Nanobody design against the bacterial Immunity protein 45 domain-containing protein

Target sequence: MTWVKIKDYRRATLNAGTVFRFPAQVPFESIVDWMLMEDSISDSGFSLFCVSGYHSGQVELRLPAEAKTETNRSIMTRWVCENWQQWIYTHAKVSDVWIREGYSAPEVLPDKNALEN

Starting nanobody, numbered sequentially along the chain: EVQLVESGGGLVQPGGSLRLSCAASGFTSSDYIMAWFRQAPGKEREGVSGINTKRGKTYYADSVKGRFTISSDNAKNTVYLQMNSLRPEDTAVYYCARIRRGRTGPTPDRGYDYWGKGTLVTVSS

The two are predicted to dock like this:
């Protein structure tokens, strides 16, 4: 899995597990990762969840019904691009947003000595 | 109605200290990030410091690390910014702001849902 600019992303839909990486300002870290996740509370059935740094584990935004596809349980890529600054994060241009379709665990468990370093 | 009121600004010499306060009213949730921003003449508003009032985690811009300390008194719904070793480049209007986690609407104003009116800090000899 590799990072691609969202404006170069070829698929019309975004699935749960998609990660958005973008520059941010204090009180956020300078680079943040937010993951698209399913939730039953949001009108769209989806939210953005912080997966990086000291904000990890927090829901940032619950996406509106207009962001979802009508027939698929997905979020429209076009909606995200057109509404990034208004709905998602004002201080990052959509041209600076990278996406990755998911997170993959590495093939081996961490080495105790590497974790300490 | 949510309201944020800053106080504690003023004129101070380089090397001096000030303590800013941000009193919040009109909300009861402790799961917010409260932040200080500043805007110098001719510059964009920039983030200075923030605190997650529930978890106690603090955040600082590189330009203020080691000199500024943010803290909160959740019983009083107040956030403080202790500013030490002040420099002329710290001169700005300082604003308090709140970030609501889990919002269900668009970003109403620069990604934060409430702002104070600001308090002026002038660092000059």
């Amino acid at each position: 899995m590799t990072w691609v600019k969202i404006k170069d992303y070829r698929r019309a839909t975004l699935n749960a597990g998609t990660v958005f990486r973008f520059p941010a300002q204090v009180p956020f870290e300078s680079i943040v990762d937010w993951m698209l996740m399913e939730d039953s509370i949001s009108d769209s059935g989806f939210s953005l969840f912080c997966v990086s740094g000291y904000h990890s584990g927090q829901v940032e935004l619950r996406l509106p019904a207009e962001a979802k596809t009508e027939t698929n349980r997905s979020i429209m890529t076009r909606w995200v691009c057109e509404n990034w600054q208004q709905w998602i994060y004002t201080h990052a241009k959509v041209s600076d947003v990278w996406i990755r379709e998911g997170y993959s665990a590495p093939e081996v468990l961490p080495d105790k000595n590497a974790l300490e370093n | 109605e949510v309201q944020l009121v800053e106080s504690g600004g003023g004129l101070v010499q380089p090397g001096g200290s000030l303590r800013l306060s941000c009193a919040a009213s009109g909300f009861t949730s402790s799961d917010y990030i409260m932040a200080w921003f500043r805007q110098a003449p001719g510059k964009e508003r920039e983030g200075v410091s923030g605190i997650n009032t529930k978890r106690g985690k603090t955040y600082y811009a590189d330009s203020v690390k080691g000199r500024f300390t943010i803290s909160s008194d959740n019983a009083k719904n107040t956030v403080y910014l202790q500013m030490n070793s002040l420099r002329p480049e710290d001169t700005a209007v300082y604003y308090c702001a709140r970030i609501r986690r889990g919002r269900t609407g668009p970003t109403p104003d620069r990604g934060y849902d409430y702002w104070g009116k600001g308090t002026l800090v002038t660092v000059s000899s």

Every structure and outcome described here was predicted by computer, and nothing was measured in a laboratory.

1. T104D + D109E was predicted to be severely damaging relative to the starting design, which served as the first parent. In the binder's CDR3, T104 had rested against the target's R62, while D109 had no stable contact. An aspartate might seem a natural partner for that arginine, but the variant could not be placed reliably on the target. The loss could not be assigned to either edit, and both were dropped.

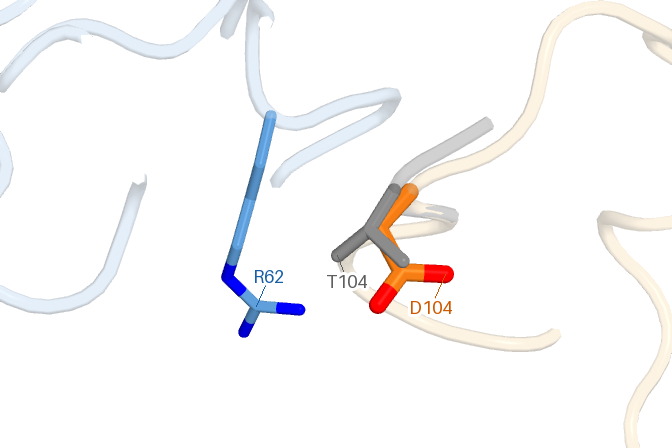
T104D is shown near the target's R62, with the old side chain in gray, the new one in orange and target residues in blue. Dashes in these pictures mark polar contacts in a single prediction; a bond that most other predictions lack is treated as absent in the text.

2. R103H came out behind in the prediction. This CDR3 arginine had paired its backbone with the target's strand at E60 and R62, lain against L61, and hydrogen-bonded to the backbone of W87 and I88 in a helix. With histidine, the binding arrangement became uncertain. A short ring probably could not replace a long hydrogen-bond donor that tied the strand and helix together.

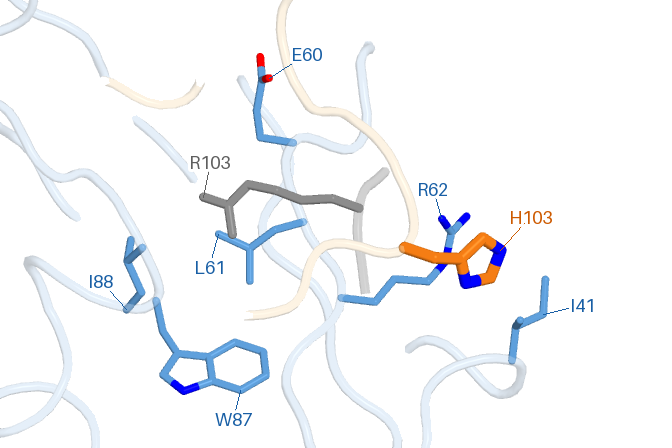
R103H is shown with the target's E60, L61, R62, W87 and I88.

3. G102W + R103E fell far behind the parent in the prediction. The binder's G102 had formed backbone hydrogen bonds with the target's V59, E60 and R62, next to those of R103. No dependable complex emerged. Tryptophan may have crowded this close backbone pairing, and glutamate could not donate arginine's side-chain hydrogen bonds, although the two effects were not separated.

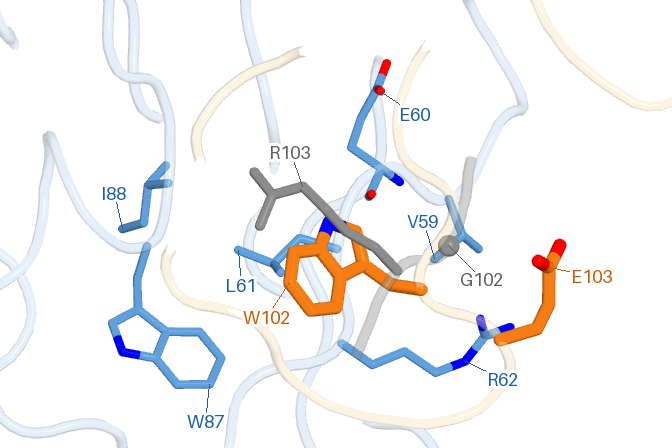
G102W + R103E is laid onto the parent's pose, with the target's V59 to R62, W87 and I88.

4. N52D was predicted to be damaging. This CDR2 asparagine had only grazed the target's Q58, yet the variant had no well-defined position on the target. Aspartate keeps the shape of asparagine but adds a negative charge and gives up a hydrogen-bond donor. Either change may have mattered, since so slight a contact did not explain the result.

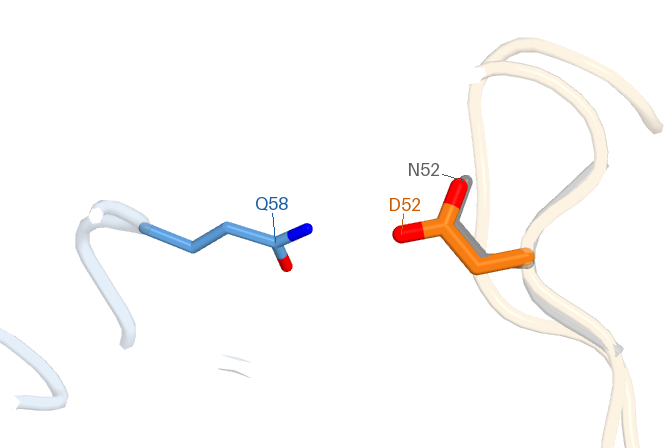
N52D is laid onto the parent's pose beside the target's Q58.

5. For R103W + G105W, the prediction was heavily damaging. The binder lost the arginine that had linked the target's strand to W87 and I88, along with a glycine that had just brushed W87. The model found no convincing way to dock the variant. Replacing R103 had already been costly by itself, and two bulky rings probably made this part of CDR3 harder still to accommodate.

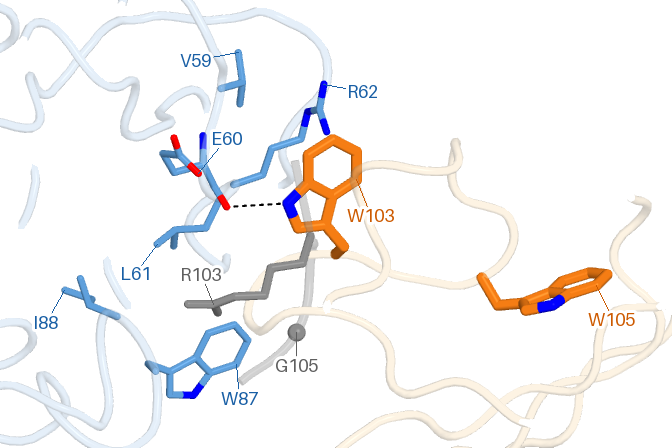
R103W + G105W is shown with the target's V59 to R62, W87 and I88.

6. P106F alone came out far behind in the prediction. The CDR3 proline had nestled against Q86 and W87 of the target's helix, and with phenylalanine the placement became unreliable. Both side chains are nonpolar, so hydrophobicity was apparently not enough. Proline's compact ring and its restraint on the backbone probably suited this spot.

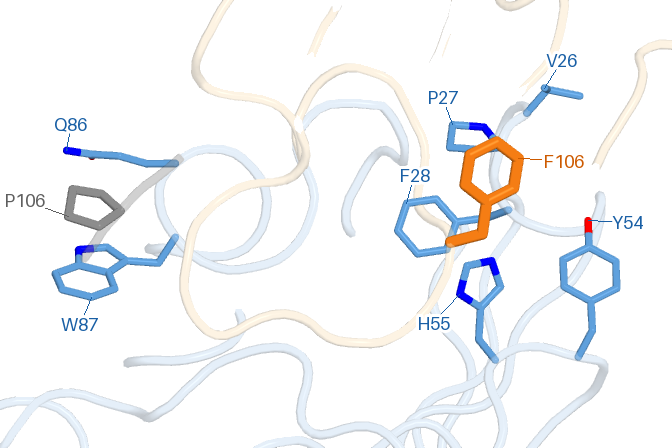
P106F is laid onto the parent's pose, with target residues including P27, Y54, Q86 and W87.

7. K57S came out ahead in the prediction. The CDR2 lysine had leaned on the target's Y54, which the serine only skimmed. Other binder residues engaged that tyrosine instead: I33 of CDR1 settled against it, and N52 hydrogen-bonded to its backbone. At the target's P27, the binder's framework residue F37 took over from I33 and A35, while the binder's R55 left the target's Q58. Removing a long, charged side chain may have let the neighboring residues seat better around Y54. This variant became the parent.

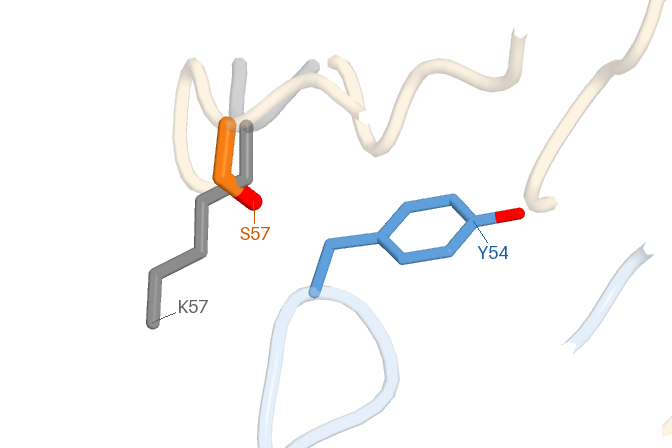
K57S is shown beside the target's Y54, with the old binder laid onto the new pose.

8. D113Y was predicted to be damaging. The aspartate, near the end of CDR3, had no lasting contact, whereas the tyrosine reached the target's P27. The binder's A35 also met P27, N52 lay against the target's Y54, and T107 hydrogen-bonded to the target's T90. However, the binder's I99 lost P27, R55 lost its bond to the backbone of the target's S56, and D109 lost its backbone bond to the target's H91. The new ring seemed to rearrange the interface more than it added to it, and the edit was dropped.

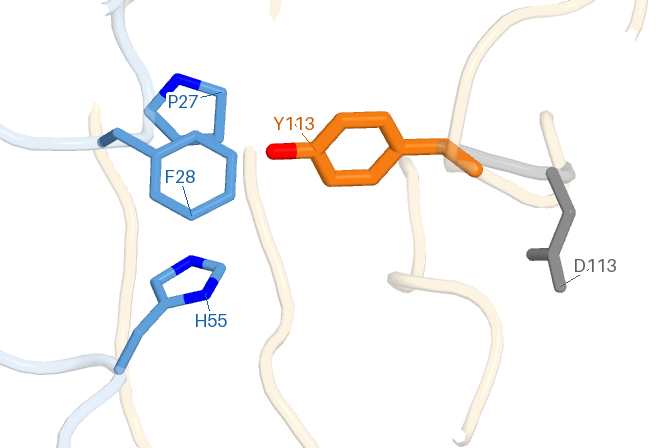
D113Y is shown with the target's P27, F28 and H55.

9. S57Y + I99Y also came out behind in the prediction. In CDR2, Y57 made fuller contact with the target's Y54 than serine had. In CDR3, Y99 exchanged isoleucine's contact with the target's P27 for one with F28 and a hydrogen bond to E60. The binder's I33 and Y59 gained P27, and Y59 bonded to the target's E29. Meanwhile, the I33 contact with Y54 and the F37 contact with P27, both gained with K57S, disappeared, as did the bond from D109 to H91. This variant alone could not show which tyrosine was responsible.

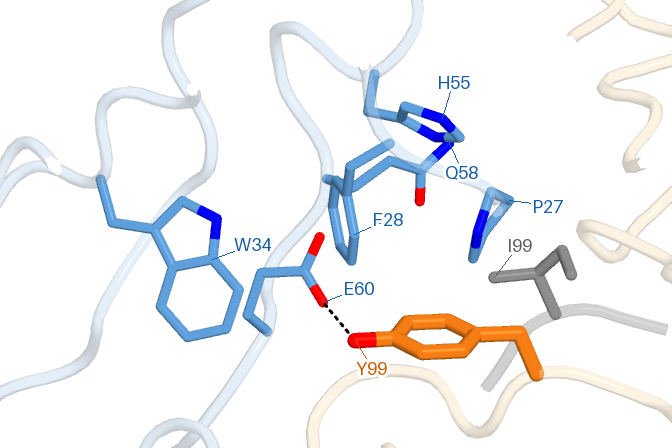
The I99Y edit is shown with the target's P27, F28, W34, H55, Q58 and E60.

10. G105P + P106G was strongly damaging in the prediction. The binder's G105 had lightly touched the target's L61 and W87, and P106 had sat against Q86 and W87. Exchanging the two left no trustworthy model of the complex. The composition of CDR3 was unchanged, which suggested that the loop needed its flexible and rigid residues in the original order.

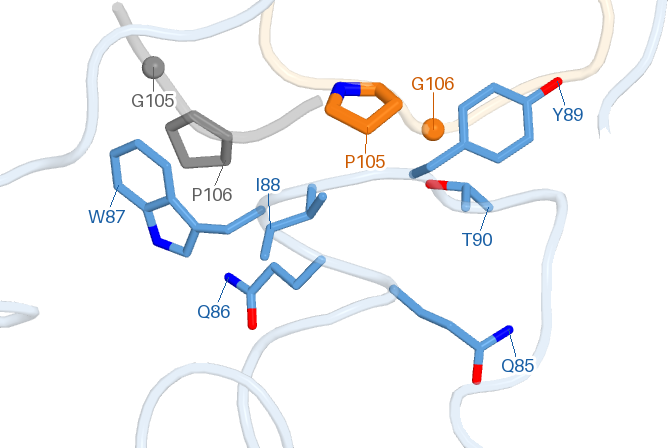
G105P + P106G is laid onto the parent's pose beside the target's Q85 to T90.

11. I99Y by itself came out behind the K57S parent in the prediction. The tyrosine left the target's P27, lay against F28, H55 and E60, and hydrogen-bonded to E60, while the binder's Y112 picked up P27. Elsewhere in CDR3, R101 lost the target's Q58 and D109 lost its bond to H91. The local chemistry looked attractive, so the cost may have lain in how this loop adjusted to the larger ring. I99Y could therefore have accounted for the result of variant 9 without any harm from S57Y.

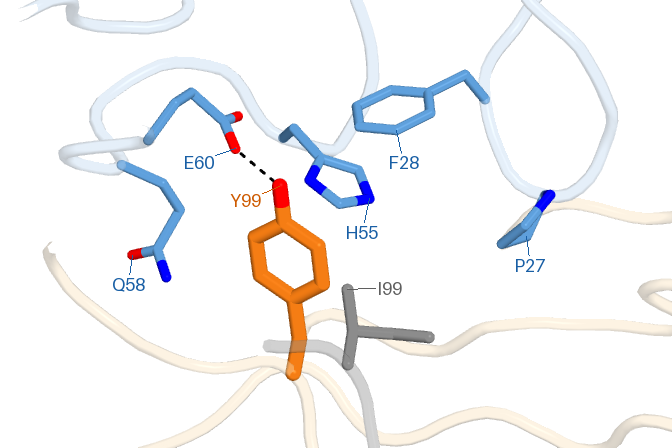
I99Y is shown with the target's P27, F28, H55, Q58 and E60.

12. The prediction for G102E was damaging. Glutamate formed a salt bridge with the target's R62 and touched V59, but glycine's backbone hydrogen bonds to those same residues were lost. The binder's R55 and S57 drew closer to the target's S56 and Y54 respectively, while F37 lost P27 and R101 lost Q58. As variant 3 had suggested, position 102 seemed to favor having no side chain, and a complementary charge did not make up for the lost backbone pairing.

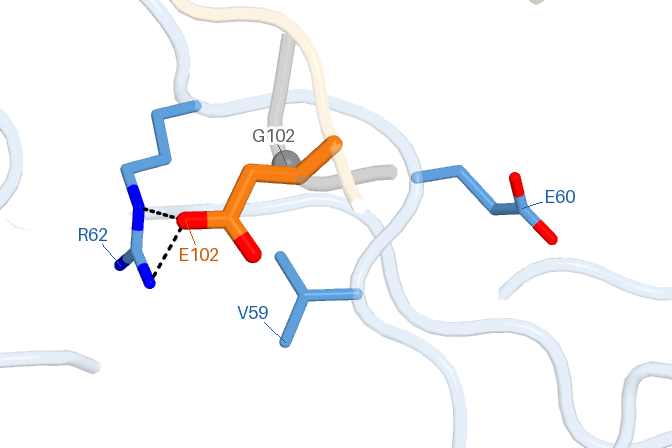
G102E is shown with the target's V59, E60 and R62.

13. S57W was predicted to be tolerated, coming out about level with the parent. Tryptophan covered the target's G53 and Y54, where serine had made little contact, and the bond from the binder's D109 to H91 was lost. Since such a large residue fitted, the earlier gain from K57S probably owed more to removing lysine's charge or flexibility than to reducing size. The parent kept S57.

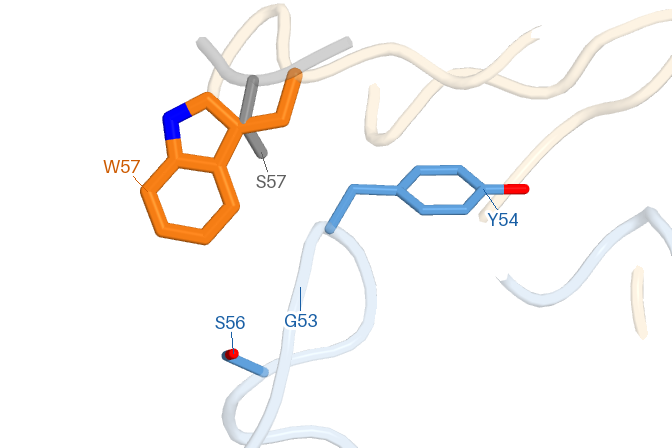
S57W is shown with the target's G53, Y54 and S56.

14. P106R + D109G came out a long way behind in the prediction. In the parent, P106 had lain against the target's Q86 and W87, and the backbone of D109 had bonded to H91. The variant could not be positioned with any certainty. Variant 13 had lost the H91 bond without penalty, whereas every replacement of P106 had fared very poorly. The proline was thus the likelier cause, although D109G was not tested alone.

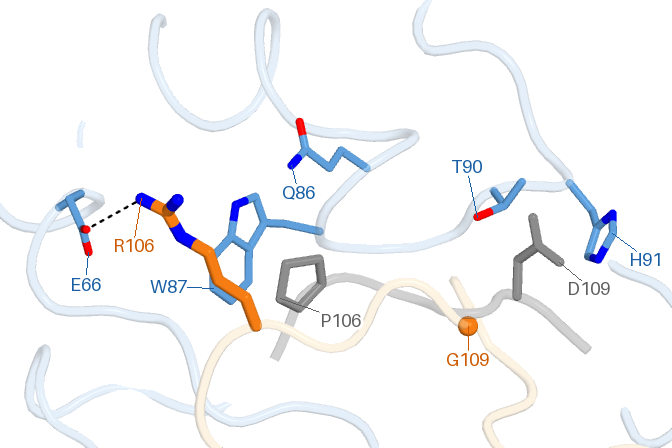
P106R + D109G is shown with the target's E66, Q86, W87, T90 and H91.

15. R100P + T107V was predicted to be advantageous. In CDR3, R100 had only brushed the target's Q58 and E60, and the proline made no persistent contact. V107 kept threonine's backbone bond to the target's Q86 and its contact with W87, while giving up T90 and resting more fully against Q86. The binder's A35 and Y112 gained the target's P27, as R101 lost Q58 and D109 lost H91. Proline may have steadied the loop, and valine, a nonpolar counterpart of threonine, may have suited the surface around W87. Neither edit could be credited separately, and both were carried into the new parent.

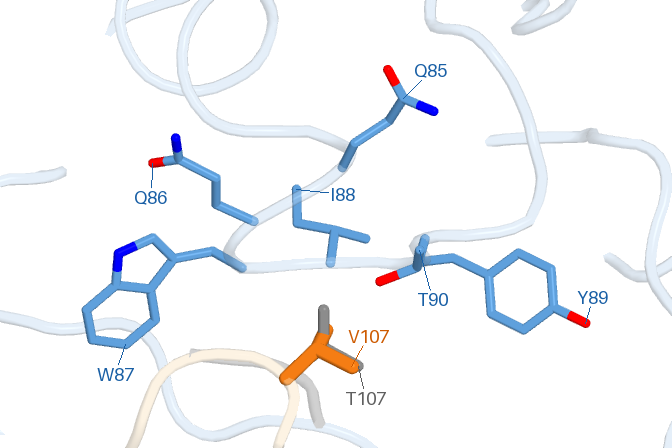
The T107V edit is shown beside the target's Q85 to T90.

16. I99Y, made on this new parent, came out ahead in the prediction. Isoleucine had touched the target's P27 and H55, whereas tyrosine lay against F28, H55, Q58 and E60 and again hydrogen-bonded to E60. The backbone of the binder's P100 now bonded to Q58, V107 reached the target's I88, and framework A61 met the target's V26. The binder's I33 lost Q58, and Y59 lost V26 and its bond to the backbone of the target's S30. The E60 bond had also appeared in variants 9 and 11, so it could not explain the reversal. More plausibly, R100P + T107V had prepared a loop that could accommodate the ring, and the R101 and D109 contacts given up in variant 11 were already gone. The edit was kept.

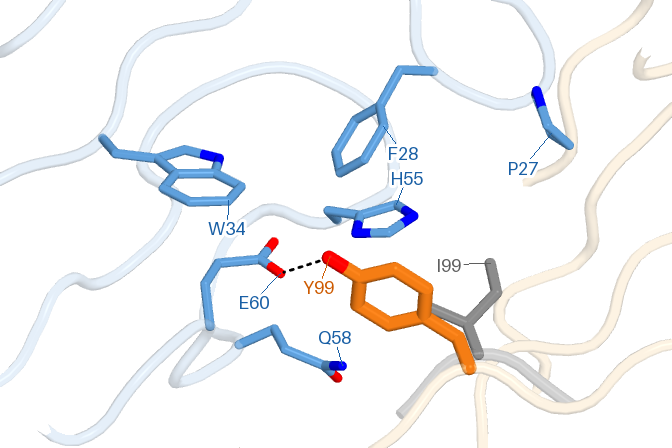
I99Y is shown with the target's P27, F28, W34, H55, Q58 and E60.

The best design carried K57S + I99Y + R100P + T107V. It came out far ahead of the starting nanobody in the prediction, and its interface was modelled with confidence.

Final sequence: EVQLVESGGGLVQPGGSLRLSCAASGFTSSDYIMAWFRQAPGKEREGVSGINTKRGSTYYADSVKGRFTISSDNAKNTVYLQMNSLRPEDTAVYYCARYPRGRTGPVPDRGYDYWGKGTLVTVSS

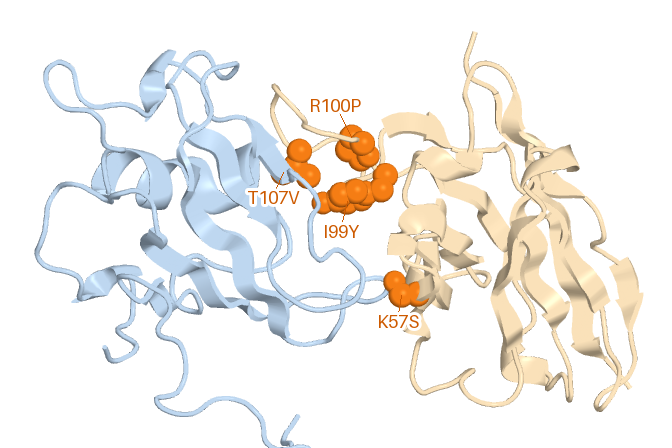
The final complex is shown with the target in pale blue, the binder in pale orange and the side chains that differ from the start as orange spheres.

The predictions favored a binder whose CDR3 paired with the target's V59 to R62 segment and then lay against the Q86 to I88 helix. That called for glycine at binder position 102, a long hydrogen-bonding arginine at 103 and a compact proline at 106, with T104 and G105 retained between them. Proline at 100 and nonpolar valine at 107 were favored as a pair. Only with that pair present did tyrosine at 99 help, placing its ring by the target's F28 and H55 and its hydroxyl at E60.

The rest of the modelled interface centered on the target's P27 and Y54. P27 was met by the binder's nonpolar and aromatic A35, F37, Y59 and Y112, and Y54 by I33, Y59, a hydrogen-bonding asparagine at 52 and an uncharged residue at 57, where serine and tryptophan did about equally well. The predictions argued against acidic residues at 52 and 102, tyrosine at 113, replacement of R103 or P106, and added bulk or charge in the closely fitted stretch from 102 to 106.